Substitutions in an antibody Fv modelled against RaiA

The target was the ribosome-associated translation inhibitor RaiA from a Rhodothermales bacterium: MHIQITARHFHASDRLHEYARKKLQRLERFYDGITGIEVILTKEGQPTTNSVEMNASVHRQQLVAHAEGQTHEEAVDECVDRLKRQVVKYKDKLREKR

The starting Fv, numbered sequentially along each of its heavy and light chains, was: VH: QVQLQESGPGLVAPSQSLSITCTVSGFSLTDNSVNWVRQPPGKGLEWLGMIDNTGSTDYNSALKSRLSISKDNSKSQVFLKMNSLHTDDTARYYCARQQFGALDYWGQGTTLTVSS VL: DIVLTQSPASLSASVGETVTITCRASGNIEDLLAWYQQKQGKSPQLLVYYASSLADGVPSRFSGSGSGTQYSLKINSLQPEDFGSYYCQHSDDYPYTFGGGTKLEIK

Modelled complex:
């Protein structure tokens, strides 16, 4: 699985990068059909918000999650949780088409 | 058709090592994680560990120092090794495929007896 | 490590009754809970994953529910083939753990 993490409008610490990478590795173990994940960390606005967008690639489709939190770590956790729900729904739709 | 089948030595003396092989078919070890679970006679299920599609492993915290899981993708085989066996390690040993954090297909299991 | 506490440890019920088995986690497991059925002498079989999704081929009389630390398996209109042991298992983080099991006997 290919993971790309990009920070916009701030410098993401090594600790934040490692936190995100570990959480995404667990998502890969959750569903073997994920081929790549692109993560965008953003810190901007008034008041400043910590937002995360994740794009997970599956067969012929991308699953997208977006979240905001008091920290980027909270937003990462929420995105991973939303993606887990989406991969379960994605797999359920494949079974229904049979 | 997804299948898993365990094979092991059956009877082993205390302090020796256990090696059990899980042979899989109907899916690829490069796409799936495999878990190991044991069940002592008349008791519940105990998770032992797993190996994922990349070869990364995680283990039961209490047994971690005695466990090793490896695989051969080309032979469709997963290996469980346990060192320093005790009589308490007597159990039926299963391998199972993981999907969505759950174990959707199980082998029939193989019994290990640890006895003098 | 997350500890899963199942209750009851055993129960008896008649064909046609509805039974509920509970699983309590020592911490939030975010719906990452599975239920298994094990008939005597057989391997466990998956019933429910992700708290409430039925595995392929599982009758609709089985249902899972719950969130956070509290989860349940409900069996409506109990059938003779439902006799056996039931286990919950979490997958929030490693290590995975199982509950202690519930033995269901049919009267």
């Amino acid at each position: 699985m290919h993971i790309q993490i990009t920070a916009r409008h701030f410098h993401a610490s090594d600790r934040l990068h490692e936190y995100a990478r570990k959480k995404l590795q667990r998502l890969e173990r959750f569903y073997d059909g994920i081929t790549g994940i692109e993560v965008i960390l953003t810190k901007e606005g008034q008041p400043t918000t910590n937002s995360v967008e994740m794009n997970a690639s599956v067969h012929r489709q991308q699953l997208v999650a977006h979240a905001e939190g008091q920290t980027h770590e909270e937003a990462v956790d929420e995105c991973v949780d939303r993606l887990k729900r989406q991969v379960v729904k994605y797999k359920d739709k494949l079974r229904e088409k049979r | 058709q997804v299948q898993l089948q365990e094979s092991g030595p059956g009877l082993v003396a205390p302090s020796q090592s256990l090696s059990i092989t899980c042979t899989v078919s109907g899916f690829s070890l490069t796409d799936n994680s495999v878990n190991w679970v044991r069940q002592p006679p008349g008791k519940g299920l105990e998770w032992l560990g797993m190996i994922d599609n990349t070869g990364s492993t995680d283990y039961n915290s209490a047994l971690k120092s005695r466990l090793s899981i490896s695989k051969d993708n080309s032979k469709s085989q997963v290996f469980l090794k346990m060192n320093s066996l005790h009589t308490d390690d007597t159990a039926r040993y299963y391998c199972a495929r993981q999907q969505f954090g759950a174990l959707d297909y199980w082998g029939q299991g193989t019994t290990l007896t640890v006895s003098s | 490590d997350i500890v899963l506490t199942q209750s009851p440890a055993s129960l008896s019920a008649s064909v046609g009754e509805t039974v509920t088995i509970t699983c309590r986690a020592s911490g939030n497991i975010e719906d990452l809970l599975a239920w298994y059925q094990q008939k005597q002498g057989k391997s466990p079989q998956l019933l429910v994953y992700y708290a409430s999704s039925l595995a392929d081929g599982v009758p609709s009389r089985f249902s899972g529910s719950g969130s956070g630390t509290q989860y349940s398996l409900k069996i409506n209109s109990l059938q003779p083939e439902d006799f056996g042991s039931y286990y919950c298992q979490h997958s929030d983080d490693y290590p995975y753990t199982f509950g202690g099991g519930t033995k269901l006997e049919i009267k």

All structures and outcomes described here were computed predictions, and none was measured in the laboratory.

The first mutant combined heavy G101Q in CDR-H3 with light Y94E in CDR-L3, and was expected to reduce affinity relative to the starting Fv, which served as the template. Neither Fv could be placed reliably on RaiA, so no contact could account for the difference.

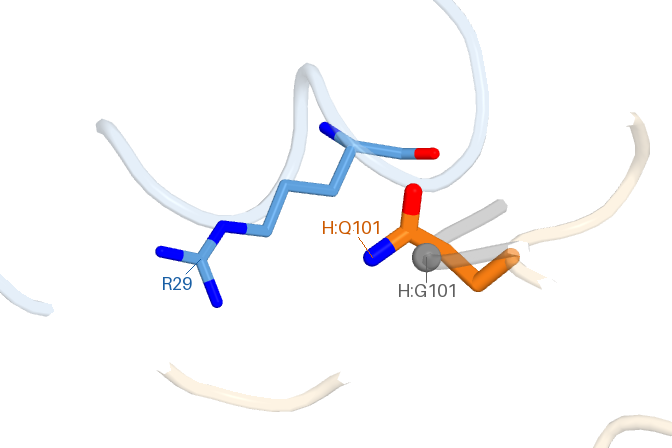
Heavy G101Q near target Arg29, with the old side chain in gray, the new one in orange and target residues in blue. In every panel, a dashed line is a polar contact in that particular model; only those that persist from model to model count as bonds in the text.

Heavy D31P in CDR-H1, together with heavy F100Y in CDR-H3, was predicted to be deleterious. Proline removed a negative charge and restricted the backbone, while tyrosine added a hydroxyl to the ring. The binding mode remained uncertain, and neither change could be singled out.

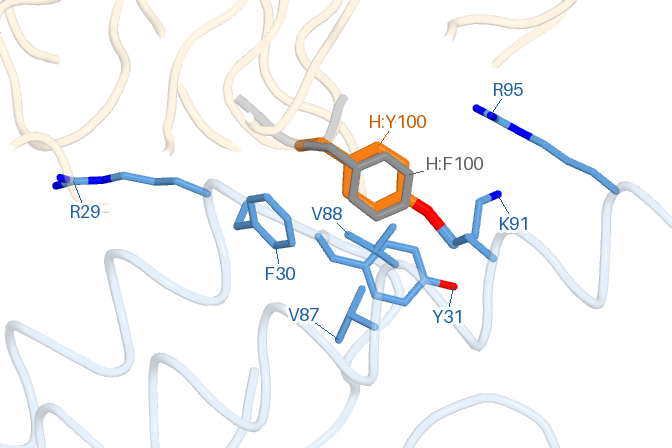
Heavy F100Y with target residues including Phe30, Tyr31, Val87 and Val88.

At the same positions, heavy D31R and F100V were expected to hurt. This mutant reversed the charge in CDR-H1 and exchanged the aromatic ring for a small branched side chain, again without yielding a dependable complex.

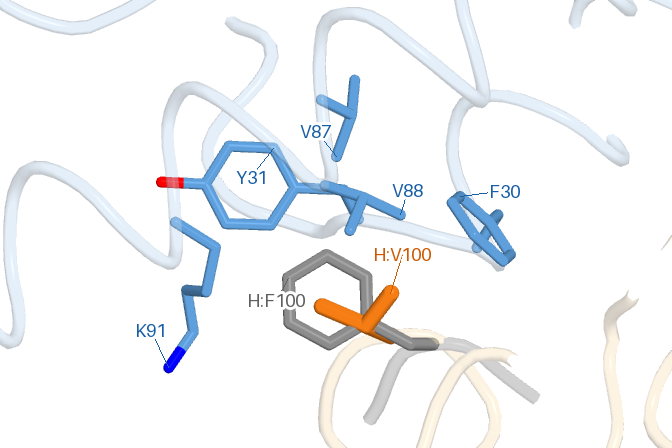
Heavy F100V with target Phe30, Tyr31, Val87, Val88 and Lys91.

Pairing heavy G101D with light Y94F was predicted to weaken binding. As in the first mutant, CDR-H3 lost a flexible glycine and CDR-L3 lost its tyrosine, but without a settled orientation the cause stayed open.

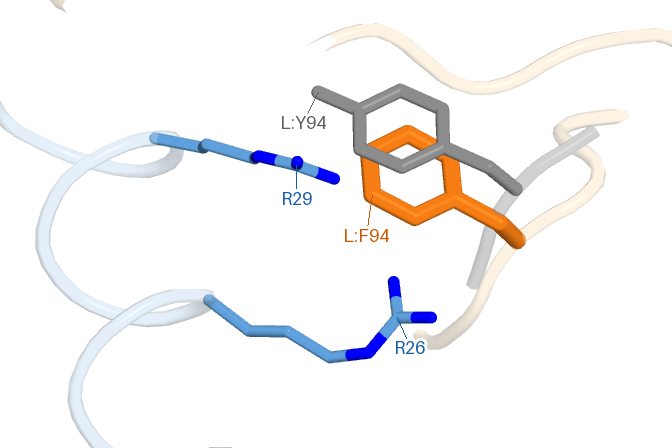
Light Y94F with target Arg26 and Arg29.

A mutant carrying heavy F100W and light D93Y was predicted to be damaging. It enlarged the ring in CDR-H3 and replaced an acid in CDR-L3 with an aromatic residue. No convincing complex emerged, and the starting Fv remained the template.

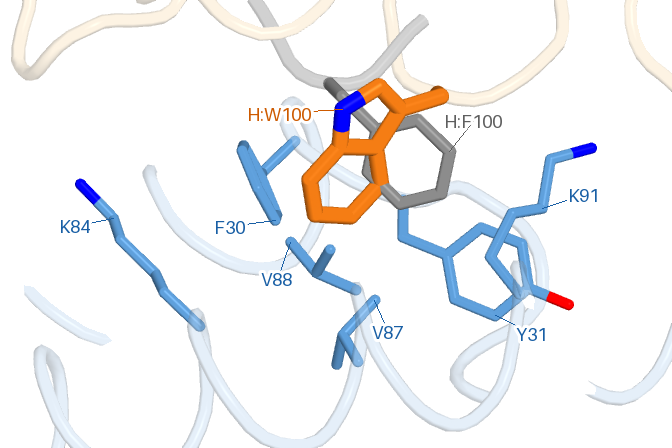
Heavy F100W with target residues including Phe30, Tyr31, Val88 and Lys91.

Heavy Q99E in CDR-H3, with light S53N in CDR-L2, was expected to enhance affinity. The Fv now took up a defined position, in which heavy Glu99 formed a salt bridge with target Lys91 and light Asn53 just grazed target Val88. Glutamate is similar in shape to glutamine but carries a charge that complements lysine. That made it the more plausible contributor, although the substitutions were not tested apart. Both were carried forward in the new template.

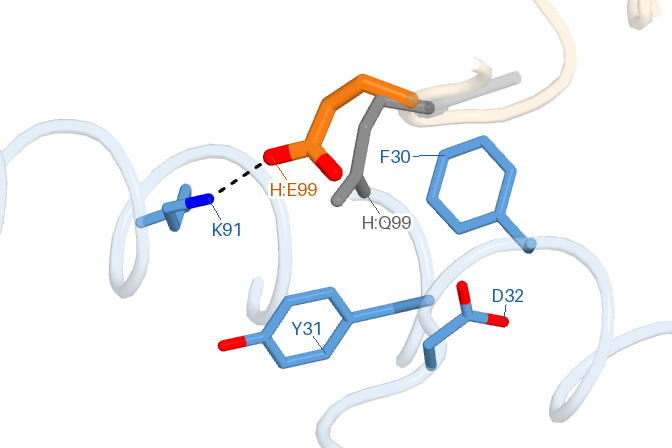
Heavy Q99E with target Phe30, Tyr31, Asp32 and Lys91.

On this background, heavy N32Y in CDR-H1 plus heavy F100Y was predicted to weaken binding greatly. In the template, heavy Asn32 had made only glancing contact with target Asp32. Heavy Phe100, however, had packed against target Phe30, Tyr31, Val87, Val88 and Lys91, and its backbone had hydrogen-bonded to that of Phe30. The mutant lost the defined binding mode. Suspicion fell on the more deeply engaged position 100, though this pair alone could not settle the matter.

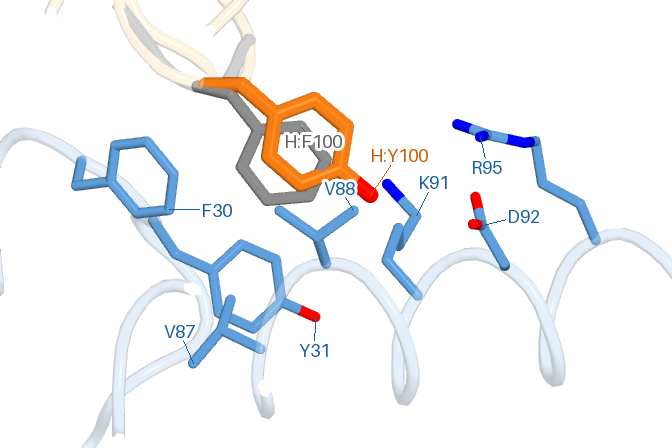
Heavy F100Y laid onto the template's pose, with target residues including Phe30, Tyr31, Val87, Val88 and Lys91.

Heavy N32Y was next combined with light L32V in CDR-L1, a pairing predicted to be beneficial. In place of the asparagine's marginal contact with target Asp32, the longer heavy Tyr32 hydrogen-bonded to target Lys91. Light Val32 packed against target Phe30 as the leucine had, so a smaller aliphatic group sufficed there. Elsewhere, light Asp93 gained packing and a salt bridge with target Arg26. The added polar contacts may have explained the gain, which could not be assigned to either substitution alone. This mutant became the template.

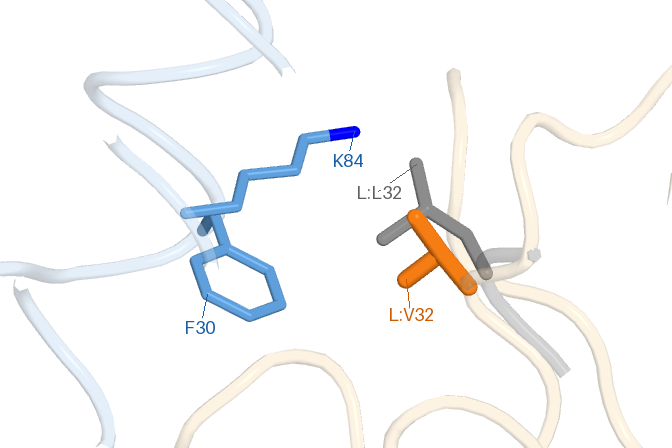
Light L32V with target Phe30 and Lys84.

Light Y49K in the framework and light Y50G in CDR-L2 were together expected to reduce affinity sharply. Light Tyr49 had only brushed target Val88 and Asp92, whereas light Tyr50 had packed against Phe30 and Lys84 and hydrogen-bonded to Asp81. The mutant could no longer be positioned with confidence. Glycine offered neither a ring for packing nor a hydroxyl for bonding, which was a likely cause, although a new lysine facing a surface rich in basic residues may also have mattered.

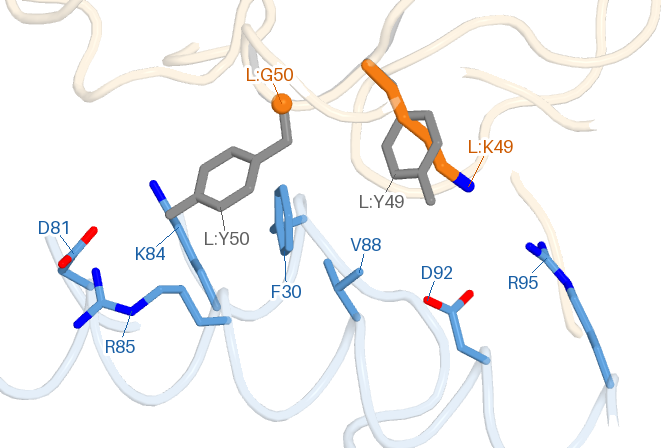
Light Y49K and Y50G laid onto the template's pose, with target residues including Phe30, Asp81, Lys84, Val88 and Asp92.

Heavy F100Y on its own was predicted to be severely damaging. The phenylalanine had still been seated among target Phe30, Tyr31, Val87, Val88 and Lys91, and adding one hydroxyl was enough to leave the complex unresolved. This largely nonpolar site probably had no room or hydrogen-bonding partner for the extra group. The result suggested that F100Y had also been responsible for the loss when paired with heavy N32Y. It was consistent with the earlier valine and tryptophan mutants too, though those had carried second substitutions and lacked reliable structures.

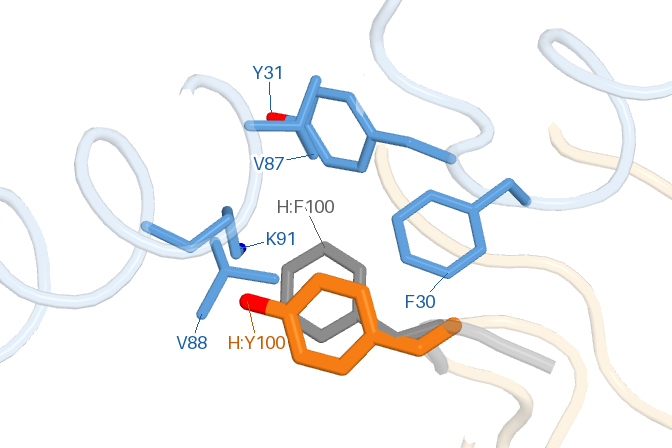
Heavy F100Y with target Phe30, Tyr31, Val87, Val88 and Lys91.

The single substitution light S91G in CDR-L3 was predicted to strengthen binding markedly. Neither serine nor glycine made persistent contact with RaiA, and a hydrogen bond from heavy Gln98 to the backbone of target Arg29 was actually lost, so the contacts did not explain the gain. Glycine may have relieved crowding or let the loop present its neighbouring aspartates more favorably, but this was conjecture. The substitution was retained in the template.

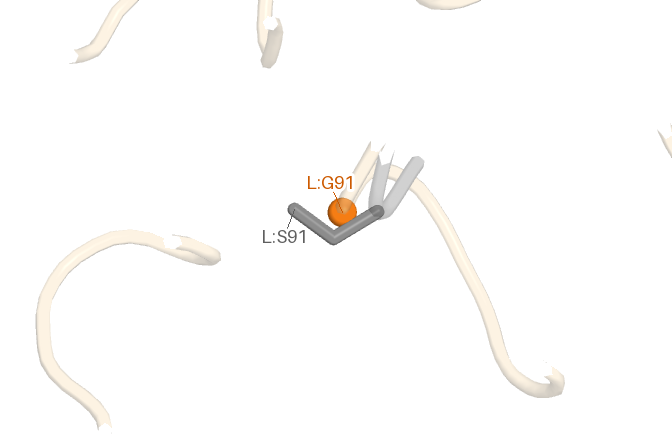
Light S91G, with no target residue close enough to be drawn.

Light Y49N with light Y50A was expected to hurt considerably. Light Asn49 gave up the tyrosine's faint contacts with target Val88, Asp92 and Arg95. Light Ala50 scarcely reached Phe30, and lost both the packing on Lys84 and the hydrogen bond to Asp81. In addition, heavy Arg97 came close to the like-charged target Arg95, and heavy Asn53 lost its hydrogen bond to the backbone of target Asp32. A new backbone hydrogen bond between light Glu30 and target Lys84 did not compensate. Both mutants lacking these tyrosines thus pointed to a need for a large side chain at light position 50, although position 49 had changed each time as well.

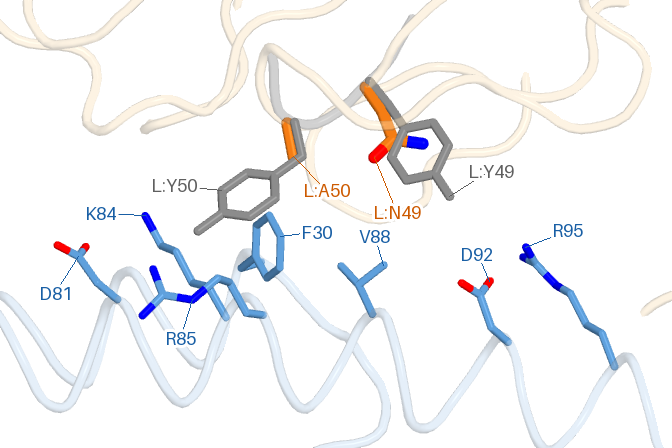
Light Y49N and Y50A with target residues including Phe30, Asp81, Lys84, Val88 and Arg95.

The combination of heavy Y32R and light D92P was predicted to be deleterious. Heavy Arg32 replaced the hydrogen bond to target Lys91 with a close approach of positive charges. Light Pro92 packed against target Arg26 but could not reproduce the aspartate's salt bridges with Arg26 and Lys84. Light Glu30 took over those salt bridges and gained a backbone hydrogen bond to Lys84, perhaps limiting the damage. Meanwhile, heavy Asn53 lost its packing and hydrogen bond with target Asp32, and light Tyr50 lost its bond to Asp81. Both substitutions made the Fv less complementary in charge to a basic surface, and either could have contributed.

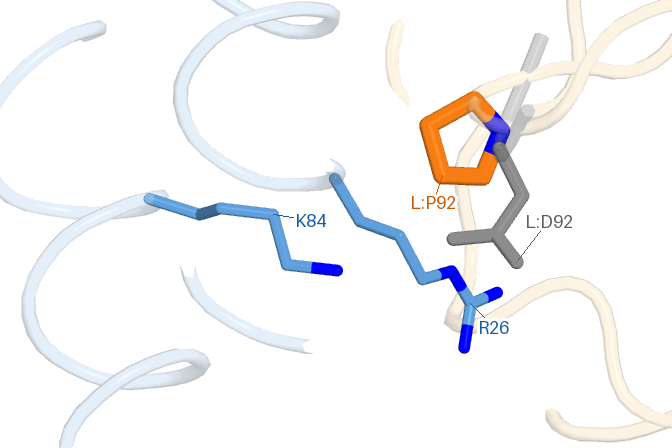
Light D92P with target Arg26 and Lys84.

Heavy E99K, introduced with light D93E, was expected to reduce affinity drastically. In the template, heavy Glu99 had formed salt bridges with target Lys91 and Arg95, and light Asp93 with Arg26 and Arg29. The mutant had no reliable binding mode. Lysine presumably turned attraction into repulsion, in keeping with the earlier gain when glutamate was introduced here. D93E preserved the charge and seemed the milder change, but a cost from its extra length could not be excluded.

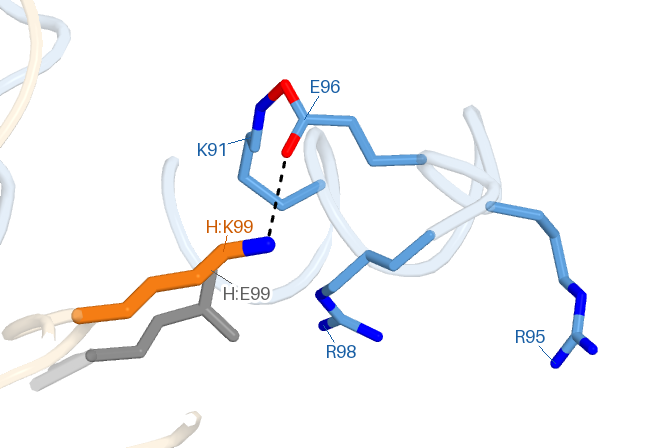
Heavy E99K with target Lys91, Arg95, Glu96 and Arg98.

Heavy D52Y in CDR-H2 and light V32W were jointly predicted to be highly damaging. Heavy Asp52 had lain at the edge of contact with target Asp32, and light Val32 had packed against target Phe30. With large aromatic residues at both positions, the Fv again lost its defined placement. Since leucine and valine had each fitted beside Phe30, tryptophan may simply have been too bulky, though the new tyrosine could also have caused crowding.

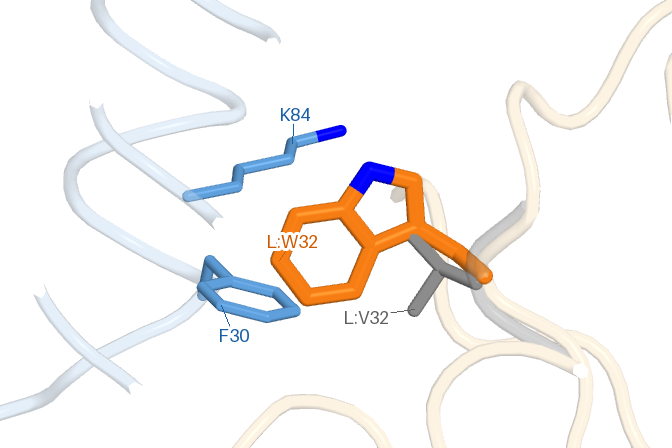
Light V32W laid onto the template's pose, with target Phe30 and Lys84.

The best design overall was therefore the template carrying heavy N32Y and Q99E with light L32V, S53N and S91G. It had a confidently modelled interface and was predicted to bind far more strongly than the starting Fv.

Its sequence was: VH: QVQLQESGPGLVAPSQSLSITCTVSGFSLTDYSVNWVRQPPGKGLEWLGMIDNTGSTDYNSALKSRLSISKDNSKSQVFLKMNSLHTDDTARYYCARQEFGALDYWGQGTTLTVSS VL: DIVLTQSPASLSASVGETVTITCRASGNIEDVLAWYQQKQGKSPQLLVYYASNLADGVPSRFSGSGSGTQYSLKINSLQPEDFGSYYCQHGDDYPYTFGGGTKLEIK

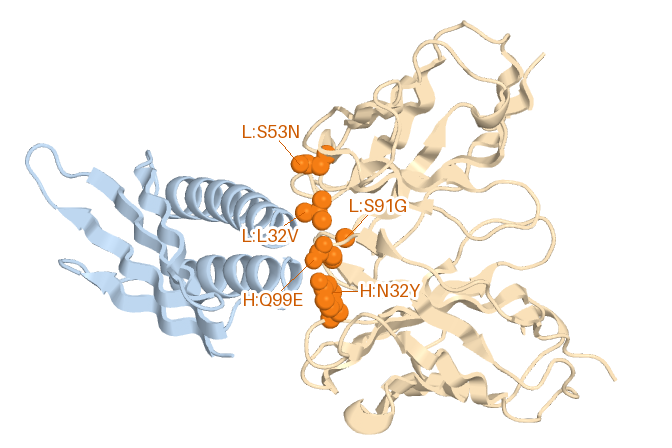
The final complex, with the target in pale blue, the Fv in pale orange and the side chains that differ from the start as orange spheres.

Taken together, the predictions favored a binder that covered the hydrophobic patch around target Phe30 and met the surrounding basic residues with acids. Phenylalanine at heavy position 100 occupied the site formed by Phe30, Tyr31, Val87, Val88 and Lys91, assisted on Phe30 by a modest aliphatic residue at light 32 and a tyrosine at light 50 that also bonded to Asp81. Around this core, heavy Glu99 paired with target Lys91 and Arg95, light Asp92 with Arg26 and Lys84, light Asp93 with Arg26 and Arg29, and light Glu30 with Lys23. Neutral polar residues suited the remaining sites, with heavy Tyr32 bonding to target Lys91 and heavy Ser33 and Asn53 to target Asp32. Light Tyr94 packed against target Arg29, and glycine was preferred to serine at light 91 despite making no steady contact.

The clearest thing to avoid was a hydroxyl on the ring of heavy Phe100. On the evidence of paired substitutions, the predictions also disfavored positive charge facing target Lys91 and Arg95, loss of the acid at light 92, removal of the tyrosines at light 49 and 50, and added bulk at light 32 and heavy 52.